Side-chain swaps in an antibody Fv against RsfS

The Fv covered a patch of the Bacillota ribosomal silencing factor RsfS where hydrophobic strand residues lie between a charged, polar edge and a helical stretch bearing tyrosines. All structures and binding effects here were model predictions, so experiments might show something different.

Target: MRRREGKSSRHEPGEEGTRLTELEVAIRAAQAAEGKKAERVVILDMRPLTVVTDYFVICSGQSMPQVRAIARGIEEALEKDGVRLRRREGDDRSSWILLDFGGVVVHVFHHAEREYYDLERLWADAPRVEWSPVST

Starting Fv: VH: QVQLQQWGAGLLKPSETLSLTCAVYGGSLIWRLWSWIRQPPGKGLEWIGEIMPGININYNPSLKSRVTMSVDTSKNQFSLKVSSVTAADTAVYFCARAYDLGGGLDVWGKGTTVTVSS VL: QSVLTQPPSASGTPGQRVSISCSGSSSDVIGTPVWWYQQLPGTAPKLLIFNDDERPSGVPDRFSGSKSGTSASLAISGLRSEDEADYYCAALVIKEQAEVFGTGTKVTVL

Co-folded model of the target and the binder:
């Protein structure tokens, strides 16, 4: 189980933040995906299982144009929230676009590729995060 | 430009473990799919498996019980082990990178010939 | 086990058109894209066609792909001596979570 306990240093009041937690980033990514009518938007808590990232956000589209629109919508929404995209894998012809925001990795699939790779079954031990399509 | 260099032991006795390594130059190992493929002498291509570090592993069902793929991100390398080899495992082994996350092998290593004595 | 069947060989003279079929053993391969690889003698395979009919940069337009039903086809127009190679189709099989290569076709230029 990965722990992040070394951060207990004090913060100056003026640095108190607009920074989002990784969970908040994951939820906002899921909400953006839902706003683009992505299918079966799920958030997996990866922290107990891997050090690669804290959360997966997995969703799908019915067509390649929809996959692109979902991915772009997520990028734009998180950029407006000050969350920098570190790396994008996939282009206009890709059936699986991966957006690496550091503590959150977003997977936007065409629905057929989602069935093939079936990450939810592979990572069945990952807790699912409950979230609301509407900001709370 | 991504380039792949591969190496490993070329001559094995039955029951030994085949171990091959593929180094990746000019690109990152993470967030991509990396594959191993083999080709017995005079025969066609056989997919062995694929790995996306920290995300996904799939193996050919007929080989799954004997195959392990792994990564070493600090060295930007991925590896294949095939246990309990027999003469049927004699082949040229290739590493490869998928064109996009969904498939299509667009970068290939040059191949490593592995012979298992009878 | 899903199989992609290709003719074992095909031949033509320079300038002719050669077509290679790739047929799925079941409907399991209908919904997945097909890739084509060229393997020159003594070398690693090279991606020739992806997503049924798209060419990577650097692949001449005399190579073309198509798919209909459970069958895909690679066509080589304007056949040249350098096209003498083995050709493989490939696809993902969802139920098996595996990639399957076709049986392979040796193209000979007469």
């Amino acid at each position: 189980m990965r722990r992040r306990e070394g951060k207990s240093s004090r913060h100056e009041p003026g640095e108190e933040g607009t920074r989002l937690t990784e969970l908040e980033v994951a939820i906002r990514a899921a909400q953006a995906a839902e706003g683009k009518k992505a299918e079966r938007v799920v958030i997996l808590d990866m922290r107990p299982l891997t050090v690669v990232t804290d959360y997966f956000v997995i969703c799908s589209g019915q067509s390649m144009p929809q996959v692109r629109a979902i991915a772009r919508g997520i990028e734009e929404a998180l950029e407006k929230d000050g969350v920098r995209l570190r790396r994008r894998e996939g282009d206009d012809r890709s059936s699986w676009i991966l957006l690496d925001f550091g503590g959150v990795v977003v997977h936007v699939f065409h629905h057929a590729e989602r069935e093939y790779y079936d990450l939810e079954r592979l990572w069945a031990d990952a807790p699912r995060v409950e979230w609301s399509p509407v900001s709370t | 430009q991504v380039q792949l260099q591969q190496w490993g032991a070329g001559l094995l006795k039955p029951s030994e473990t085949l171990s091959l390594t593929c180094a990746v130059y000019g690109g990152s190992l993470i967030w991509r799919l990396w594959s191993w493929i083999r080709q017995p002498p005079g025969k066609g291509l056989e997919w062995i498996g694929e790995i996306m570090p920290g995300i996904n592993i799939n193996y050919n069902p007929s080989l799954k019980s004997r195959v392990t793929m792994s990564v070493d991100t600090s060295k930007n390398q991925f590896s294949l082990k095939v246990s309990s080899v027999t003469a049927a495992d004699t082949a040229v082994y290739f590493c490869a990178r998928a064109y996009d996350l969904g498939g299509g092998l667009d970068v290939w290593g040059k191949g490593t010939t592995v012979t298992v004595s009878s | 086990q899903s199989v992609l069947t290709q003719p074992p060989s095909a031949s033509g003279t320079p300038g002719q058109r050669v077509s290679i079929s790739c047929s799925g053993s079941s409907s399991d391969v209908i919904g997945t894209p097909v890739w084509w690889y060229q393997q020159l003698p003594g070398t690693a395979p090279k991606l020739l066609i992806f997503n049924d009919d798209e060419r990577p940069s650097g692949v001449p337009d005399r190579f073309s792909g198509s798919k209909s039903g459970t069958s895909a086809s690679l066509a080589i127009s304007g056949l040249r001596s350098e096209d003498e190679a083995d050709y493989y189709c490939a696809a993902l099989v969802i139920k098996e979570q595996a990639e399957v290569f076709g049986t392979g076709t040796k193209v000979t230029v007469l």

Numbering is sequential along each chain, with no antibody scheme applied.

In trial 1, the sequence containing light-chain L92Y/I94N was predicted to bind far more loosely. Both original CDR-L3 residues had rested against target Y116, and I94 also against target E115. The variant could not be placed reliably, so lost hydrophobic packing was only a possible cause.

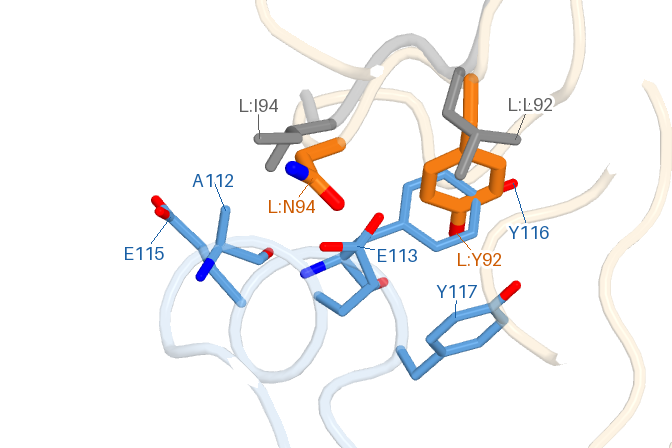
Light-chain L92Y/I94N laid onto the earlier pose near target E115 and Y116, with old side chains gray, new ones orange and target residues blue. The close-ups each come from a single predicted structure, whose polar contacts are dashed; the text follows the consensus of the predictions, so the two can differ.

Trial 2 brought in heavy-chain L101M/G102Y, and the Fv was modelled to bind about as before. In CDR-H3, L101 had packed against target E89, W96 and L98. In a shifted pose, methionine met target W96 and F109, tyrosine met S95, and both positions lost their backbone hydrogen bonds to target Y117. Gains may have offset losses, and neither swap was kept.

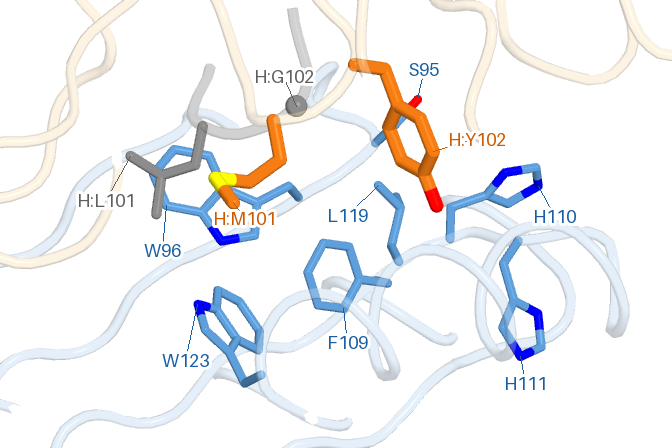
Heavy-chain L101M/G102Y near target S95, W96 and F109, with the old binder laid onto the new pose.

Trial 3 set heavy-chain W31R with light-chain Q97V against the working design, which held a large predicted advantage. W31 in CDR-H1 had covered target V52, R87, L98 and V105 and hydrogen-bonded to target D100, while Q97 had bonded to target R121 and the Y116 backbone. No dependable pose emerged, but arginine seemed a poor substitute for a broad ring, and valine's side chain cannot hydrogen-bond.

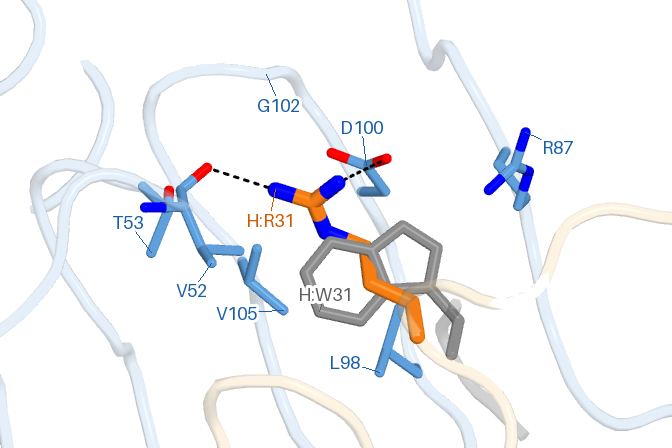
Heavy-chain W31R among target V52, R87, L98 and D100.

In trial 4, the sequence containing heavy-chain M52T/N56I bound with roughly unchanged predicted tightness. In CDR-H2, threonine gave up methionine's contact with target W96, while isoleucine reached target W96, Y117 and L119 in place of L119 and L122. This looked like an even trade, and it was not adopted.

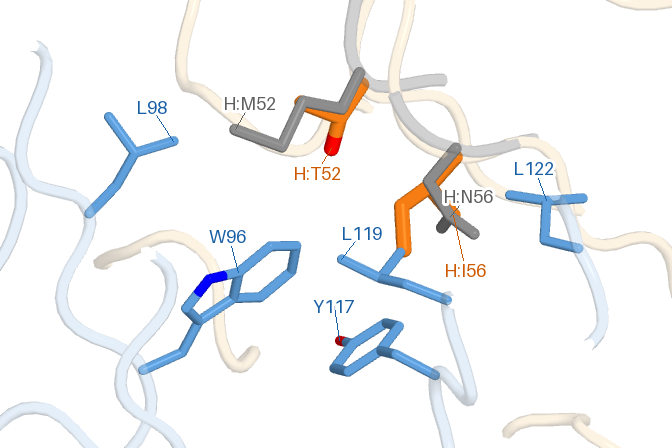
Heavy-chain M52T/N56I beside target W96, Y117 and L119.

Trial 5 introduced heavy-chain I55V/Y99F, and the Fv was now expected to bind far more readily. Valine stayed against target F56 and L119, kept the backbone bond to W123 and exchanged H107 for W96. Phenylalanine, lacking the hydroxyl, lost the hydrogen bond to target R93, while heavy-chain D100 gained one to target S94. These contacts did not clearly explain so large a gain or single out either swap. Both entered the working design.

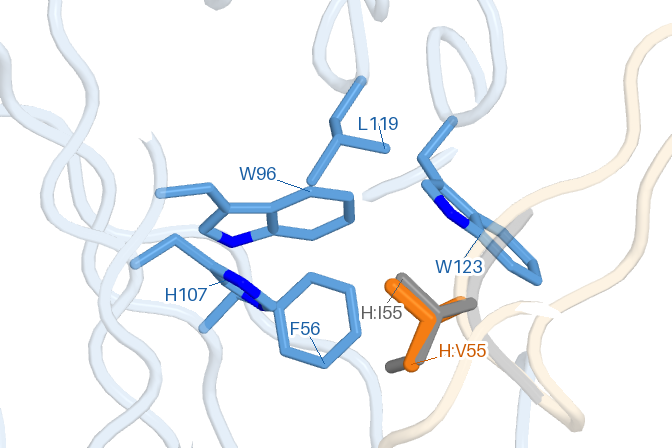
Heavy-chain I55V among target F56, W96, H107 and L119.

Trial 6 compared heavy-chain G102Q plus light-chain Q97R/A98Y with the working design, and predicted binding strongly favored the working design. Glutamine, like glycine, only grazed the target. Both light-chain positions lost their hydrogen bonds to target Y116, which plausibly loosened the hold on the helix.

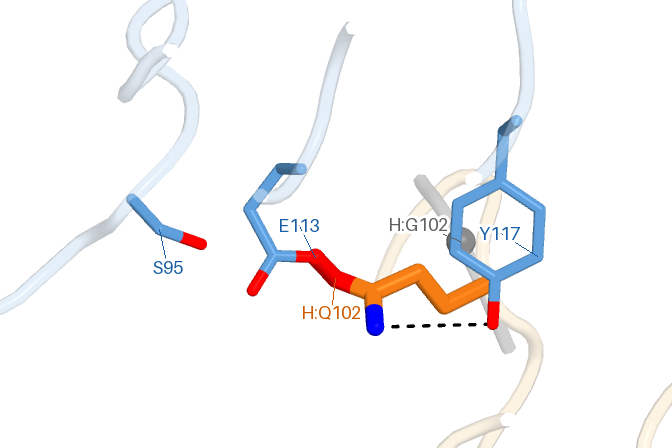
Heavy-chain G102Q near target S95 and Y117, with the old binder laid onto the new pose.

In trial 7, the sequence containing heavy-chain N56R/G102N was computed to bind much more loosely. Position 56 moved from target L119 to W96 and Y117, and N102 formed hydrogen bonds to target S95 and Y117. Placing a charge on hydrophobic surface, or giving up glycine's flexibility, may have cost more than those bonds returned.

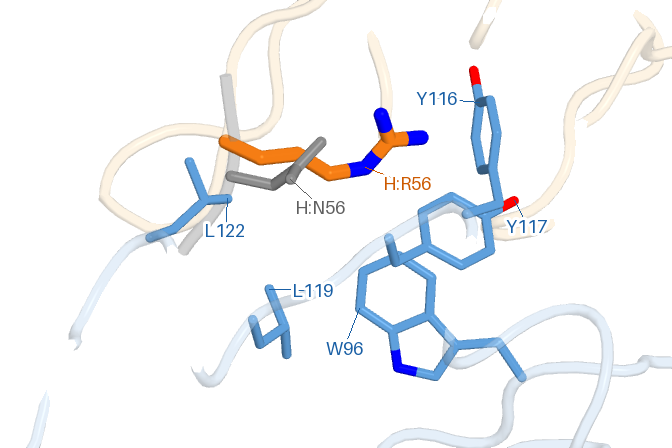
Heavy-chain N56R beside target W96, Y117 and L119.

Trial 8 added heavy-chain D100H and light-chain I94M/A98L, and predicted binding stayed about as before. Histidine kept the hydrogen bond to target S94, methionine covered the same target A112, E115 and Y116, and leucine preserved the backbone bond to Y116. The conserved contacts fitted the tie, and the working design stood.

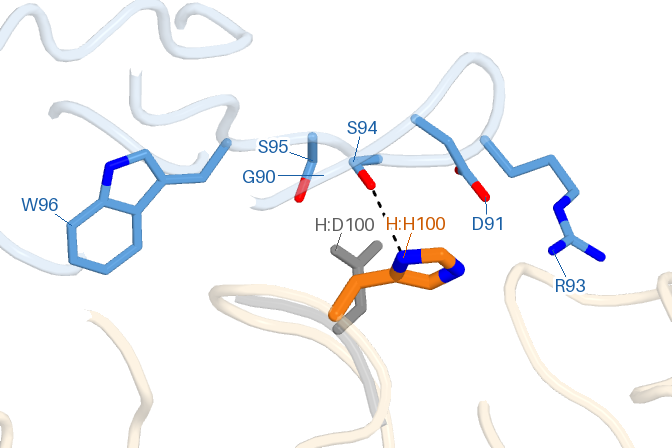
Heavy-chain D100H beside target D91, R93 and S94.

Trial 9 matched heavy-chain I30W/W31V plus light-chain Q97L against the working design, and the computed advantage lay heavily with the working design. I30 had made a backbone bond to target R87, next to W31's broad contact with the strands. The variant had no trustworthy pose, though shrinking the tryptophan and removing Q97's amide were both reasonable suspects.

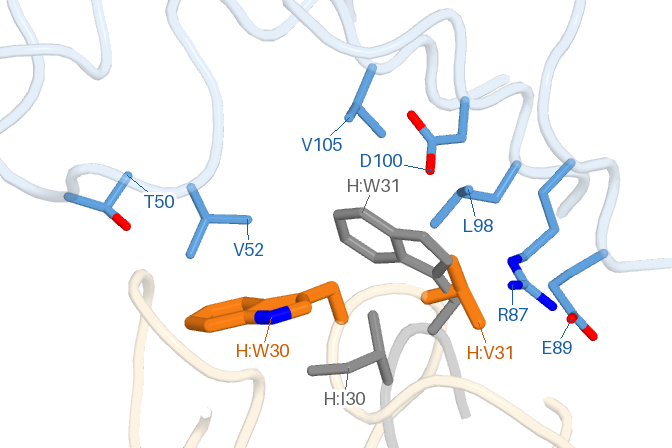
Heavy-chain I30W/W31V near target V52, R87 and L98.

In trial 10, the sequence containing heavy-chain G102R and light-chain F50Y/Q97M was predicted to bind far less tightly. The new side chains packed against target S95, R93 and Y116, respectively. However, Q97's bond to the target Y116 backbone disappeared, as did heavy-chain D100's to target S94. Extra packing apparently did not compensate.

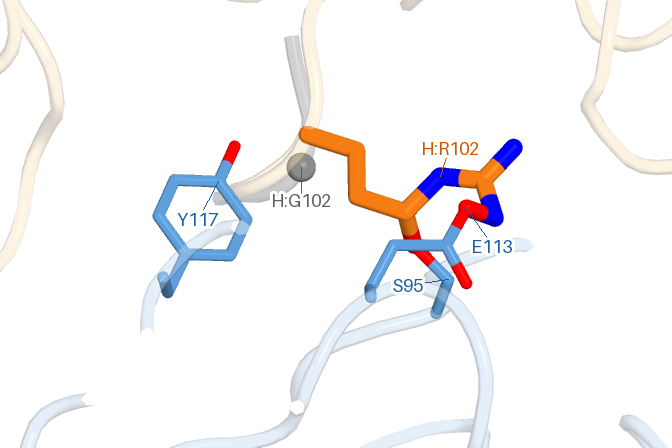
Heavy-chain G102R near target S95, E113 and Y117.

Trial 11 brought in heavy-chain R32K/L33T, and the Fv was expected to bind far less readily. R32 had formed a salt bridge with target E89, and L33 had leaned on target Y117. Lysine retains the charge whereas threonine is smaller and more polar than leucine, making L33T the likelier cause, but no reliable pose was available to check.

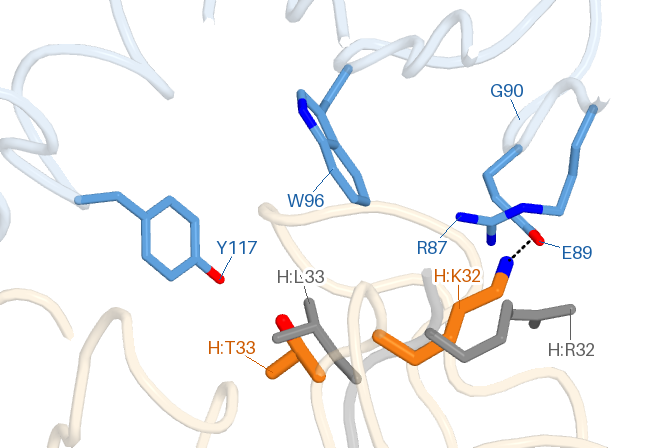
Heavy-chain R32K/L33T near target E89 and Y117.

Trial 12 weighed heavy-chain G102W plus light-chain Q97W against the working design, which kept a wide predicted lead. Both tryptophans found extensive packing, including target Y117 and L119, but the pose shifted. Heavy-chain I30 and W31 lost target R87, and the bond from light-chain 97 to target Y116 vanished. The rings may have pushed the Fv out of a better fit.

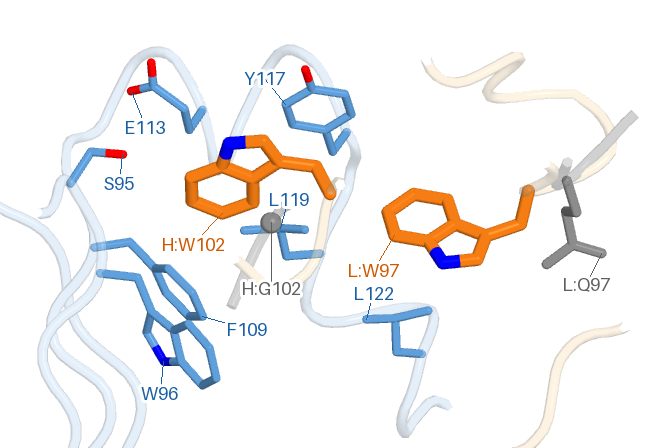
Heavy-chain G102W and light-chain Q97W near target W96, Y117 and L119, with the old binder laid onto the new pose.

In trial 13, the sequence containing heavy-chain R32K/N56L/N58L was modelled to bind more tightly. L56 extended from target L119 onto W96 and Y117, and L58 settled against target Y116 and Y117, which asparagine had only brushed. K32 kept the salt bridge to target E89, despite lying near the positive target R87. Leucines probably suited this aromatic surface better than amides, although no swap was tested alone. All three were carried forward.

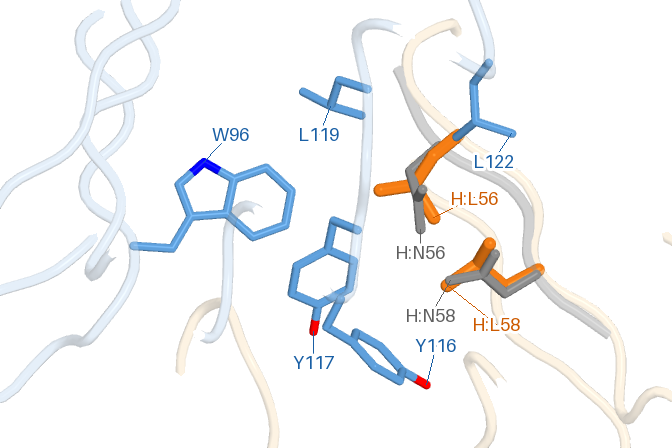
Heavy-chain N56L/N58L beside target W96, Y116, Y117 and L119.

Trial 14 introduced light-chain F50I/L92Y/E99Q, and the Fv was predicted to bind much as before. Framework position 50 lost its contact with target R93, while Y92 kept target Y116 and added a hydrogen bond to E113. Position 99 remained peripheral. The effects may have cancelled, and none of the swaps was retained.

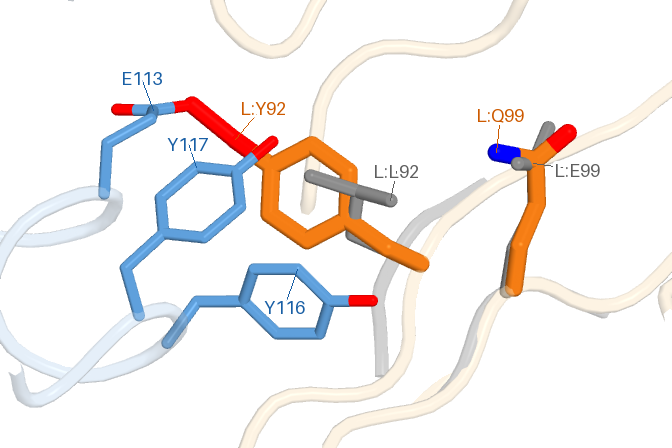
Light-chain L92Y/E99Q near target E113 and Y116.

Trial 15 set heavy-chain G54I/V55M plus light-chain Q97I against the working design, with a large modelled advantage to the working design. Position 54 traded a backbone bond to target T50 for packing against V52, and position 55 exchanged target L119 for H107. I97 lost glutamine's bonds to target R121 and the Y116 and Y117 backbone, a likely contributor.

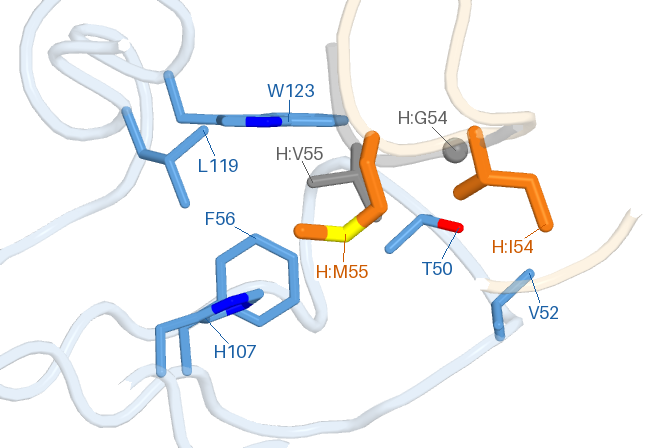
Heavy-chain G54I/V55M among target T50, V52, F56 and H107.

In trial 16, the sequence containing heavy-chain I30N/E50V and light-chain I94H bound with essentially unchanged computed tightness. N30 kept the bond to target R87, as a backbone contact can, and position 50 went from marginal contact to none. Histidine held target A112 and Y116 but lost E115. These swaps were left out.

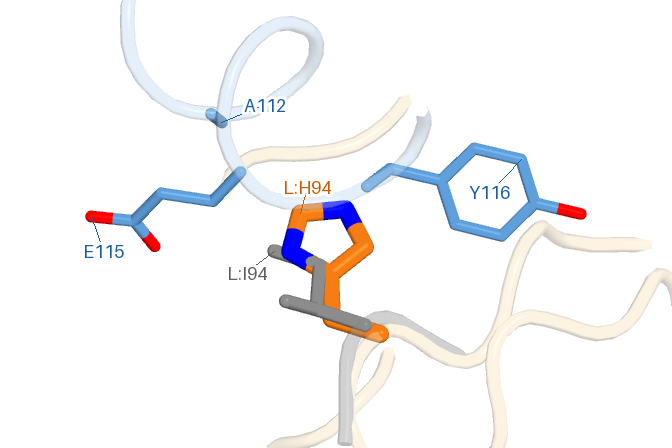
Light-chain I94H beside target A112, E115 and Y116.

The best design overall came from trial 13. It carried heavy-chain R32K/I55V/N56L/N58L/Y99F and was predicted to bind far better than the start.

Final Fv: VH: QVQLQQWGAGLLKPSETLSLTCAVYGGSLIWKLWSWIRQPPGKGLEWIGEIMPGVLILYNPSLKSRVTMSVDTSKNQFSLKVSSVTAADTAVYFCARAFDLGGGLDVWGKGTTVTVSS VL: QSVLTQPPSASGTPGQRVSISCSGSSSDVIGTPVWWYQQLPGTAPKLLIFNDDERPSGVPDRFSGSKSGTSASLAISGLRSEDEADYYCAALVIKEQAEVFGTGTKVTVL

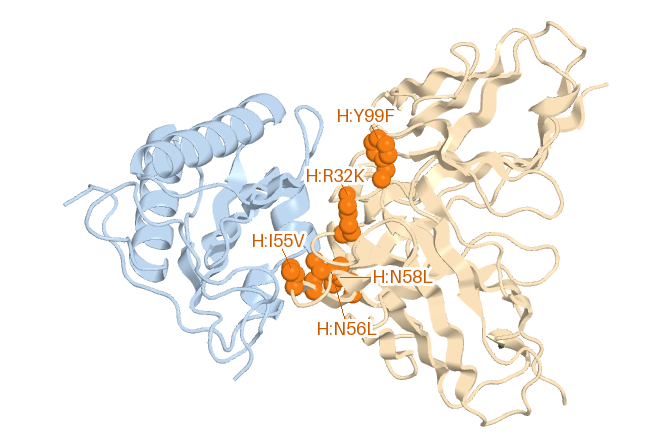
The whole final complex, with the target pale blue, the binder pale orange and side chains that differ from the start as orange spheres.

For this target, the predictions favored a hydrophobic center. Heavy-chain W31 lay across the strands, L101 met target W96 and L98, and moderate aliphatic side chains at heavy-chain 55, 56 and 58 covered target F56, W96, Y116, Y117 and L119. Around these, the favored design placed a positive residue at heavy-chain 32 against target E89, acidic light-chain E54 against target R93, and light-chain Q97's amide against the target helix backbone. Light-chain 92 and 94 packed against target Y116 and accepted other sizeable side chains.

The predictions argued against replacing heavy-chain W31 or light-chain Q97, and more tentatively against arginine at heavy-chain 56 or threonine at heavy-chain 33. Variants enlarging heavy-chain G102 tied at best. Each of these warnings rested on combined swaps, but the series repeatedly suggested that added contact was a poor bargain when it came with the loss of Q97's hydrogen bonds.